# A nanobody against a branched-chain amino acid transporter

The binder covers a patch of helix, strand and loop on the ATP-binding protein of a high-affinity branched-chain amino acid ABC transporter, where hydrophobic side chains lie among charged ones. All structures and binding outcomes here are predictions from a modeled interface, not measurements.

Target: MSAPLLAIRSLRAAYGKIEALKGVDLDIKSGEIVALIGANGAGKSTLMMTIFGRPRASSGQILFDGADITQVPTHQIARLKIAQSPEGRRIFPRMSVAENLQMGADATETSEAERAISLERVFALFPRLKERMDQRGGTLSGGEQQMLAIGRALMSRPRLLLLDEPSLGLAPLIARQIFDAIRTLNRQDGLTVLIVEQNANHALKLAHRGYVLVNGLITLAGSGAELLQRPEIRAAYLEGGRHG

Starting nanobody: QVQLQESGGGLVQAGGSLRLSCTTSGFTGDNYFMSWFRQAPGEEREFVGEILVVVGVTRYADSVKGRFTISRDNAKNTFYLQMNSLKTEDTAVYYCARRDLDVPGSGDPSAYDPWGQGTQVTVSS

The predicted pose of the binder on its target:
Amino acid sequence: MSAPLLAIRSLRAAYGKIEALKGVDLDIKSGEIVALIGANGAGKSTLMMTIFGRPRASSGQILFDGADITQVPTHQIARLKIAQSPEGRRIFPRMSVAENLQMGADATETSEAERAISLERVFALFPRLKERMDQRGGTLSGGEQQMLAIGRALMSRPRLLLLDEPSLGLAPLIARQIFDAIRTLNRQDGLTVLIVEQNANHALKLAHRGYVLVNGLITLAGSGAELLQRPEIRAAYLEGGRHG
Amino acid sequence: QVQLQESGGGLVQAGGSLRLSCTTSGFTGDNYFMSWFRQAPGEEREFVGEILVVVGVTRYADSVKGRFTISRDNAKNTFYLQMNSLKTEDTAVYYCARRDLDVPGSGDPSAYDPWGQGTQVTVSS
């Protein structure tokens, strides 16, 4: 059996006095789409950011392709081709679409030839970005800004793409377009993806495997298909049931 | 062309030490793993340890943890495998090999290219 591309082992992390991760275990295999599902405050964004050392894990390990990166400085993590599209899009609103995308390539050592190839791939996935390449990022619609954030992450030619609630606040048609693009990247390029979502339906349909995070702990794991069929998941996360 | 050459093998008594070198040419950047494998007669190549060059993190097979150390010289063209407290079961041909950061499969020999030619280490009792 091949080792996972990312392995999280008994990971604990806190913001001040609030322990957001209370001993989390999960794996992501190369070429997989893995979903992390949970309510707001369950620790999803903390898990994503703790991979980058923000916050630094208080205990446990983060293994990337067998290497223990738990203590690697945040600025060096980006050089490992682990890219993130964070919640809130976080694009540079005064820079053009093209400038935003180029900033993504600066996170890693990439040649001009590699940057050109990556740019064409981003434009193939998100043709609207090509149409607006000279337009300021801040003037894009919310859906276009999310596409730009993902495109910027892809410019680093990542081995692992981390997506923090990429569908948040988007119309269902636009969210579907984003999930379809992620599926295309995985199927055609073998891109490994961790996707964090509160609304589980699209994420679990997309994912090979999923994990459910509740109050800093993984409470369920399984294939995307198995999780979609579980009554407790359907009641809590799929059919509008956020009852506490 | 990217090339690797091992050196430093030889005969050593059990309990002794030996340092292997892996000299590189044609390498650019630091976006790769440099790994050591070994192969005893009639066996498959076995992972020994590796360094993720861009961040300097090492890992080792359980059979050699605490006894073997991987390091790199200041000129960054030579990697070392320092082998201490050698045992007869460490007898093997030792290889260095490169795996690009973009290629998954730590410890899987099929993920590595290029390989060195190997250097023989023999540990006598």

Numbering is sequential along each chain, with no antibody scheme. At the start, the binder's CDR2 rests against target A67, D68, V72, Q76, R79 and L80, while CDR3 forms salt bridges with target D65 and K81. Each design is made from, and compared with, the best so far, called the baseline.

## The loops around target D65 and R79

In this binder, D30→S + V54→S + D102→S + P104→I is predicted to reduce binding sharply. In the baseline, V54 lies against target R79, D102 pairs with target K81, and P104 meets target S30. The mutant has no reliable pose, but the loss of hydrophobic contact and a salt bridge may contribute.

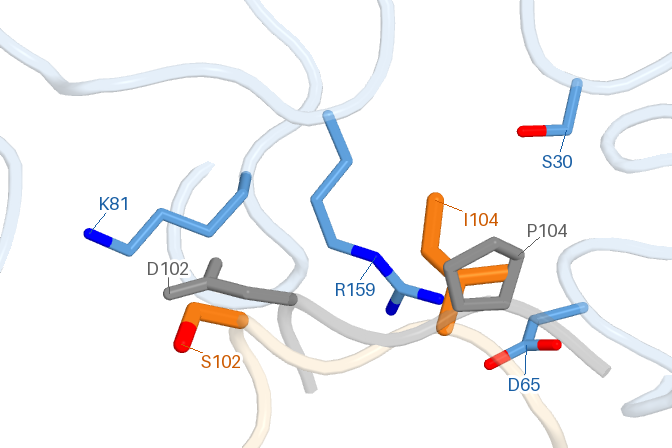
P104→I and D102→S near target S30, D65, K81 and R159, with old side chains gray, new ones orange and target residues blue. In every panel, a dashed line is a polar contact in that particular model; the text goes by what most predictions agree on, which may be fewer bonds.

Assuming the binder acquires D30→S + F33→Y, the complex is expected to be about as stable as before. The new serine hydrogen-bonds to target R79 and E109, but the tyrosine only grazes target D65, where phenylalanine packed. Binder L52 and P104 also lose contact with target A67 and S30, so gains and losses may cancel. Neither mutation is kept.

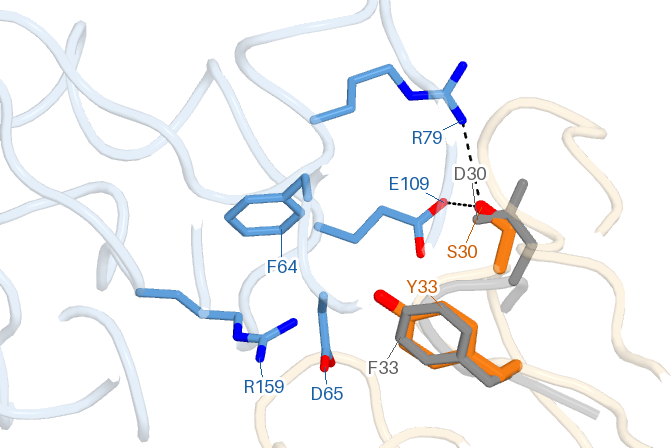
D30→S and F33→Y with target F64, D65, R79, E109 and R159.

Introduced into this binder, G105→H + S106→Y is a predicted setback for binding. The histidine merely brushes target S2, while the tyrosine keeps serine's contact with target D65 and adds G66. Binder P104 comes away from target S30, suggesting that the added bulk displaces the loop.

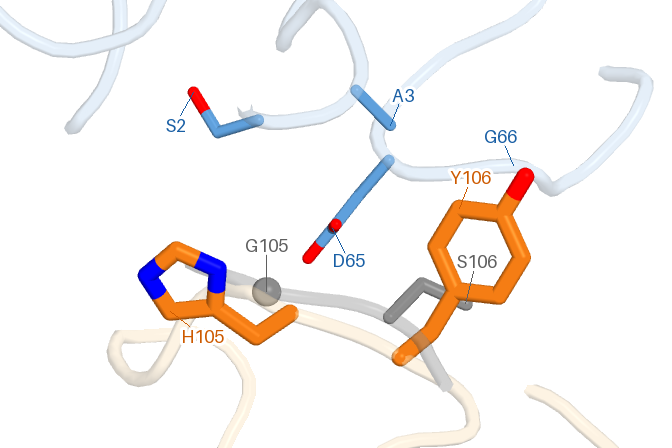
S106→Y and G105→H beside target S2, A3, D65 and G66.

F33→Y + R99→Y greatly reduces predicted binding. Both original residues meet target D65, F33 through packing and R99 through a salt bridge. The mutant cannot be placed reliably, but F33→Y is tolerated alongside D30→S, making the lost charge pair the likelier cause.

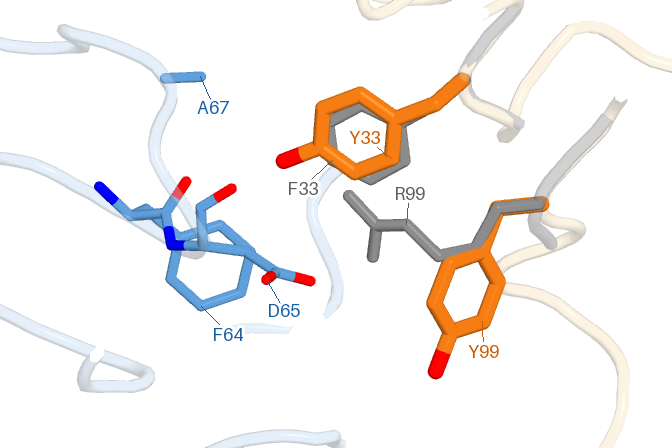
F33→Y and R99→Y laid onto the baseline pose, near target F64, D65 and A67.

With N31→Y + F33→Y + L52→A + P104→I, the complex is expected to be more stable. Binder Y31 lies against target R79, T108 and E109, where asparagine hardly reached. Y33 trades target D65 for packing and a hydrogen bond with R159, and I104 adds target L5 to the contact with S30. Together these gains seem to outweigh L52's lost contacts with target A67 and L80. All four mutations enter the baseline.

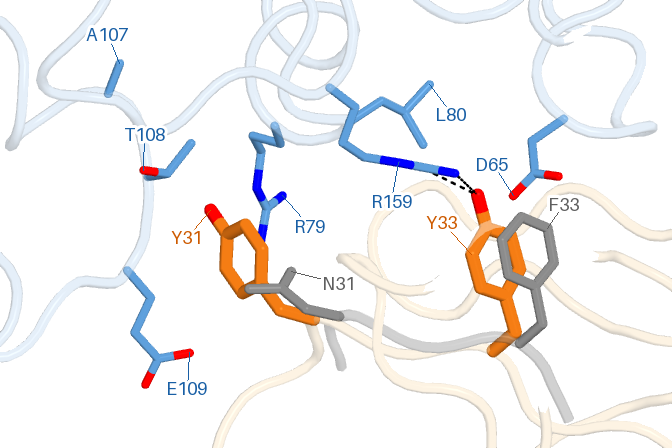
N31→Y and F33→Y among target D65, R79, T108, E109 and R159.

## CDR3 and the target's N-terminal region

I104→V + G105→D is a setback for modeled binding. The shorter valine still touches target S30 but no longer reaches L5. Glycine lay close to target D65, whereas the aspartate finds no lasting partner. Lost hydrophobic contact and repulsion between acids are both plausible causes.

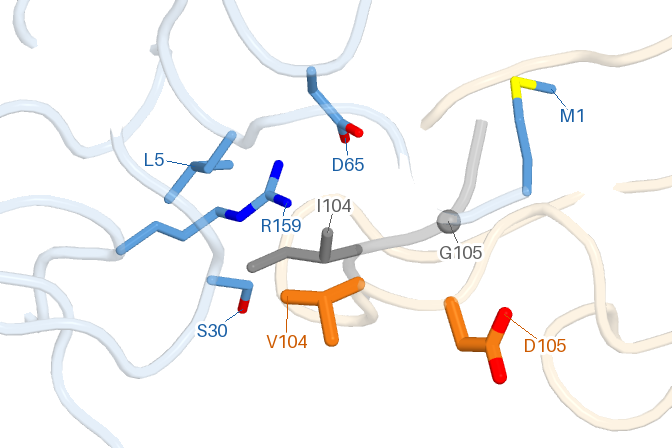
I104→V and G105→D near target L5, S30, D65 and R159.

In this binder, G107→T + D108→S leaves predicted binding about the same. Neither position holds a contact with the target before or after. Binder G105 gains a backbone hydrogen bond to target D65 without evident benefit, and the baseline stands.

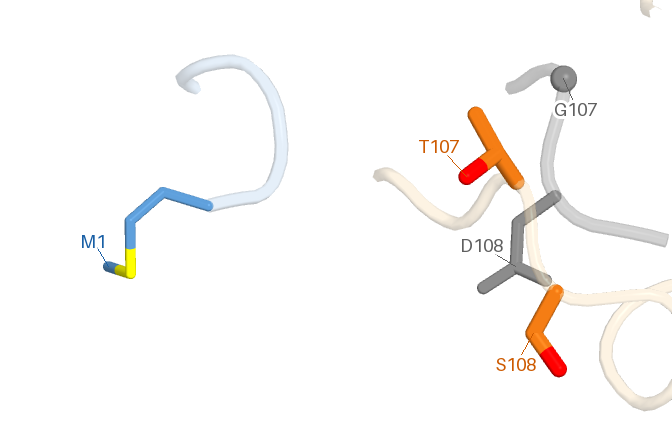
D108→S and G107→T with target M1.

## CDR2, its neighboring loops and the helix at target Q76 to L80

Assuming the binder acquires V55→Y + R99→W + G105→K + S106→K, the complex is predicted to be far less stable. Baseline V55 nestles against target V72, Q76 and L80, while the other three residues sit by target D65. No dependable pose emerges, though crowding at the helix and loss of R99's salt bridge could both matter.

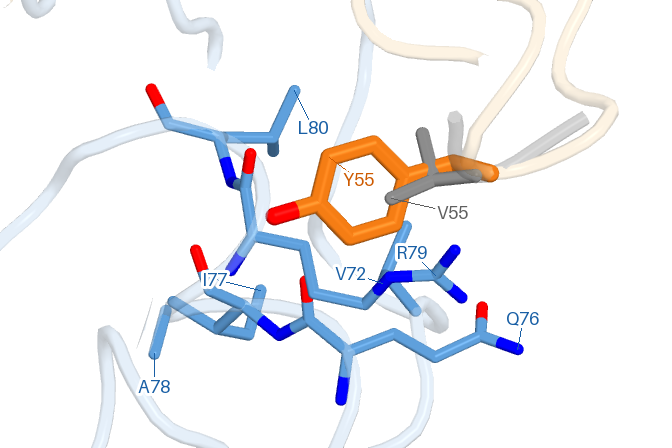
V55→Y laid onto the baseline pose, against target V72, Q76, R79 and L80.

Introduced together, Y33→F + V54→G + V55→T + V103→E is a large predicted setback. These mutations remove the hydroxyl by target R159 and the side chain against R79, make the contact with V72 and L80 more polar, and put an acid near D65. Without a trustworthy pose, their effects cannot be separated.

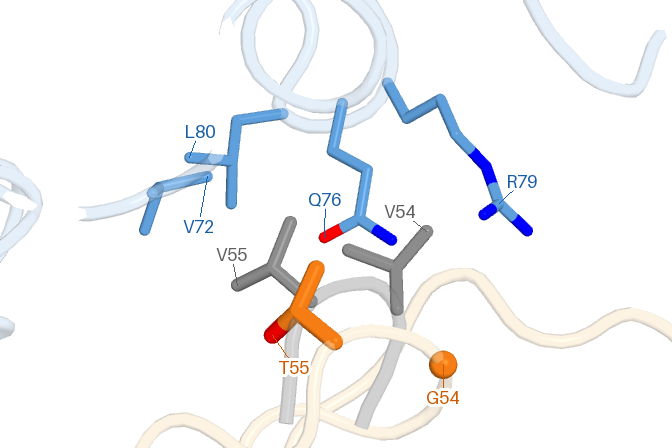
V55→T and V54→G laid onto the baseline pose, with target V72, Q76, R79 and L80.

V54→D + V103→H + I104→W + S106→K is computed to reduce binding severely. In the baseline, V54 meets target R79, I104 meets target L5 and S30, and the other two lie by target D65. The new contacts are uncertain, but charged or bulky groups may fit poorly where compact hydrophobic ones sat.

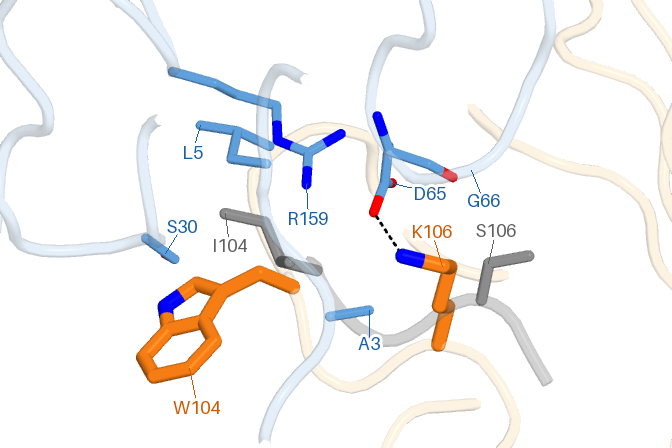
I104→W and S106→K near target L5, S30, D65 and G66.

If the binder takes on Y31→N + V54→P + V57→I + G107→Y, the modeled complex is much less stable. V57 and G107 have little or no target contact to lose. The mutant's placement is unresolved, but it lacks the ring that covers target R79, T108 and E109, and proline may distort CDR2 beside target R79.

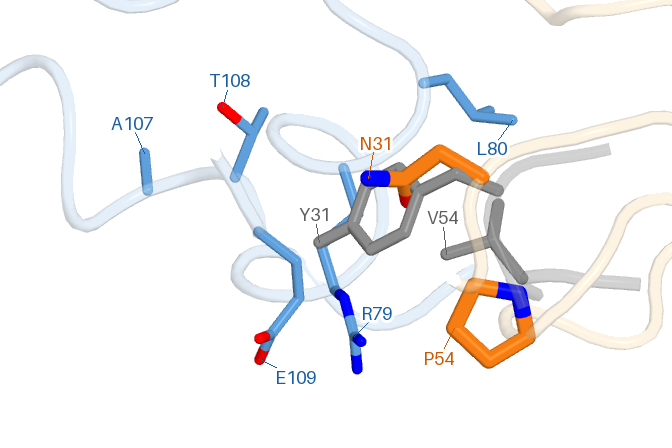
Y31→N and V54→P with target R79, L80, T108 and E109.

V54→D + L101→F is a major setback for predicted binding. Baseline L101 fits against target L80, K81 and R159, where a rigid ring may be too large. An aspartate replacing V54 could in principle pair with target R79, but there is no credible pose to support that.

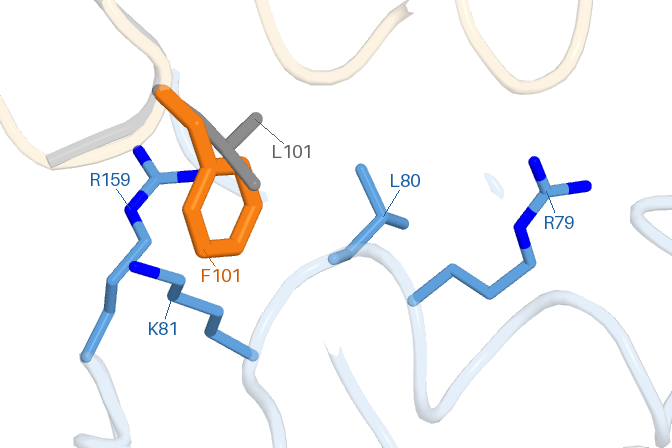
L101→F laid onto the baseline pose, among target R79, L80, K81 and R159.

In this binder, G29→H + D30→K + E50→N + V55→F strongly reduces expected binding. The first three positions only skim target E109 or D65 in the baseline, whereas V55 sits against target V72, Q76 and L80. Phenylalanine is also hydrophobic, so shape may matter there, although the new contacts are unknown.

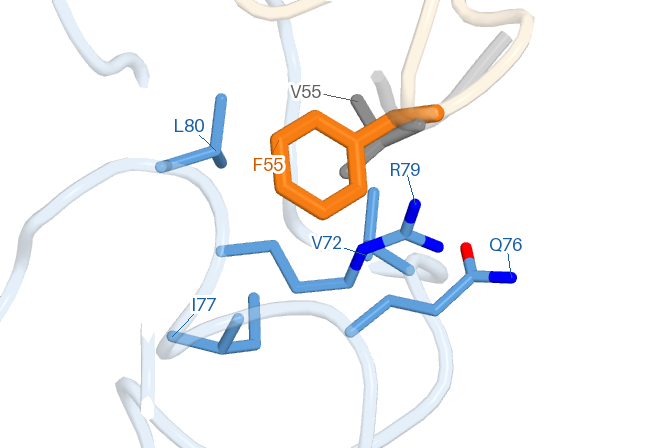
V55→F laid onto the baseline pose, beside target V72, Q76 and L80.

With G29→E + V54→Y, the complex is predicted to be far less stable. G29 lies near target E109, which could repel a glutamate, and tyrosine may not fit valine's place against target R79. There is no reliable pose to distinguish these explanations.

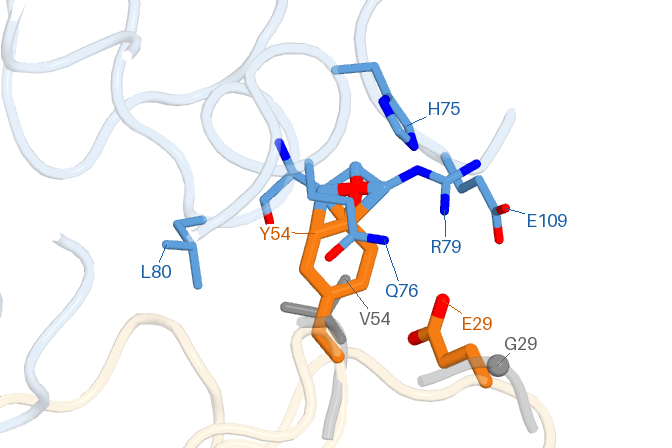
V54→Y and G29→E near target Q76, R79, L80 and E109.

## The loops around target D65, L80 and R159

Introduced into this binder, V103→Y + G107→T is a large improvement for predicted binding. Local contacts do not explain it: position 103 still only grazes target D65, and 107 still has no steady partner. Elsewhere, binder Y31 leaves target T108 and E109 to lie against L80 and K81, hydrogen-bonding to the L80 backbone, while binder Y33 loses its hydrogen bond to target R159.

This reseating may underlie the gain. The neutral result for G107→T + D108→S hints that the tyrosine matters more, but it is never tested alone. Both mutations join the baseline.

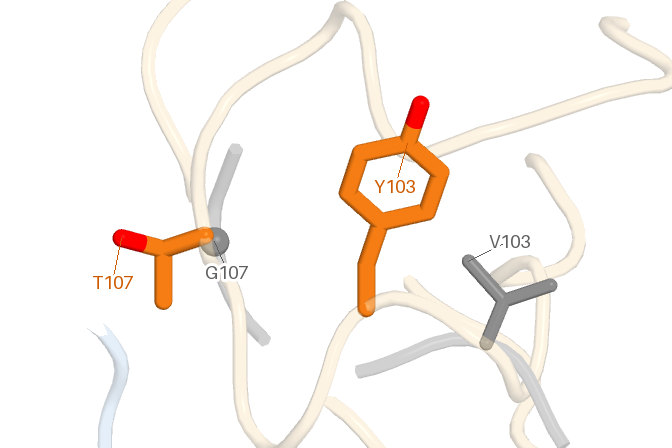
V103→Y and G107→T, with the old binder laid onto the new pose and no target residue close enough to draw.

Y31→K + V55→K + V57→I + R99→F sharply reduces modeled binding. Baseline Y31 spans target R79, L80, K81 and R159, a largely basic patch that may repel lysine. V55 meets target V72 and L80, V57 meets target A67 and D68, and R99 pairs with target D65. The mutant finds no convincing pose, perhaps because it both misplaces charge and loses that salt bridge.

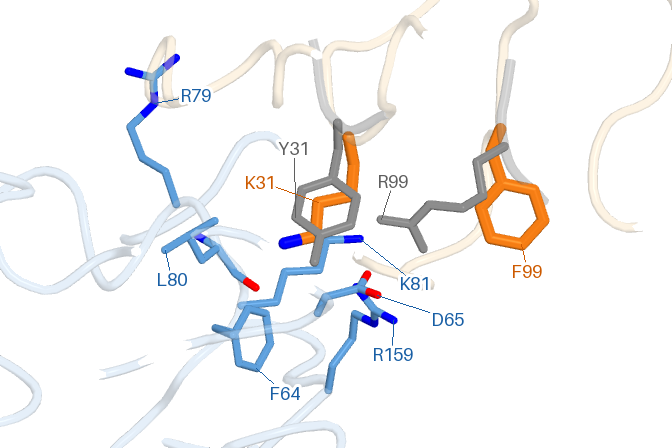
Y31→K and R99→F laid onto the baseline pose, with target D65, R79, L80, K81 and R159.

Assuming the binder acquires Y31→W + V54→W + V55→Q + R99→K, the complex is expected to be much less stable. Tryptophan lacks the hydroxyl of Y31, a residue that hydrogen-bonds to target L80 and R159, and both valines against the target helix give way to larger groups. Lysine keeps R99's charge but may not reproduce its bonds to target D65. With the pose uncertain, these remain inferences.

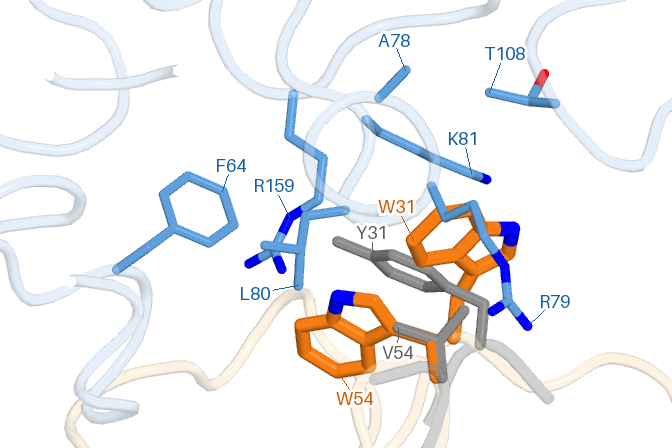
Y31→W and V54→W laid onto the baseline pose, near target R79, L80, K81 and R159.

## The whole interface

The best design carries N31→Y + F33→Y + L52→A + V103→Y + P104→I + G107→T. Its interface is modeled with confidence, and its predicted binding is far better than that of the starting nanobody.

Final sequence: QVQLQESGGGLVQAGGSLRLSCTTSGFTGDYYYMSWFRQAPGEEREFVGEIAVVVGVTRYADSVKGRFTISRDNAKNTFYLQMNSLKTEDTAVYYCARRDLDYIGSTDPSAYDPWGQGTQVTVSS

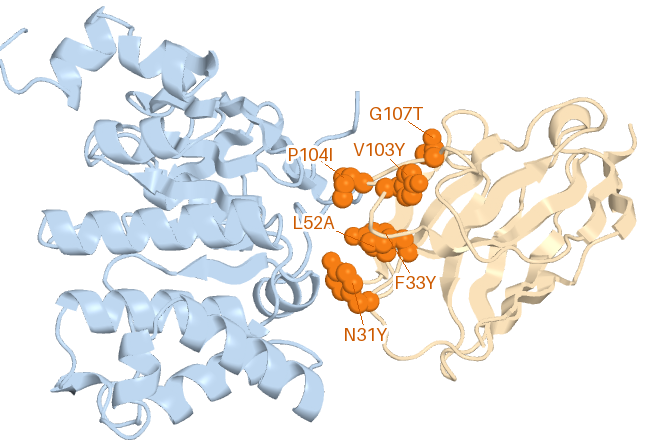
The final complex, with the target pale blue, the binder pale orange and side chains that differ from the start as orange spheres.

The predictions favor compact hydrophobic side chains at binder positions 54 and 55, against target R79, V72 and L80, and an arginine at 99 to pair with target D65. Every design that replaces V54, V55 or R99 fares far worse, although each carries other mutations too.

They also favor a tyrosine at 31, offering both a ring and hydrogen bonds to the patch around target L80 and R159, and an isoleucine at 104, long enough to reach target L5. Binder Y33 and the G105 backbone add hydrogen bonds to target D65, the L101 backbone bonds to target R159, and V57 and R59 cover target G66 to D68. Y103 and T107 are favored as a pair despite little direct contact.

The changes to avoid, on these predictions, are bulky, polar or charged replacements for V54 and V55, glycine or proline at 54, loss of R99 or Y31, and probably added bulk or charge at 105 and 106.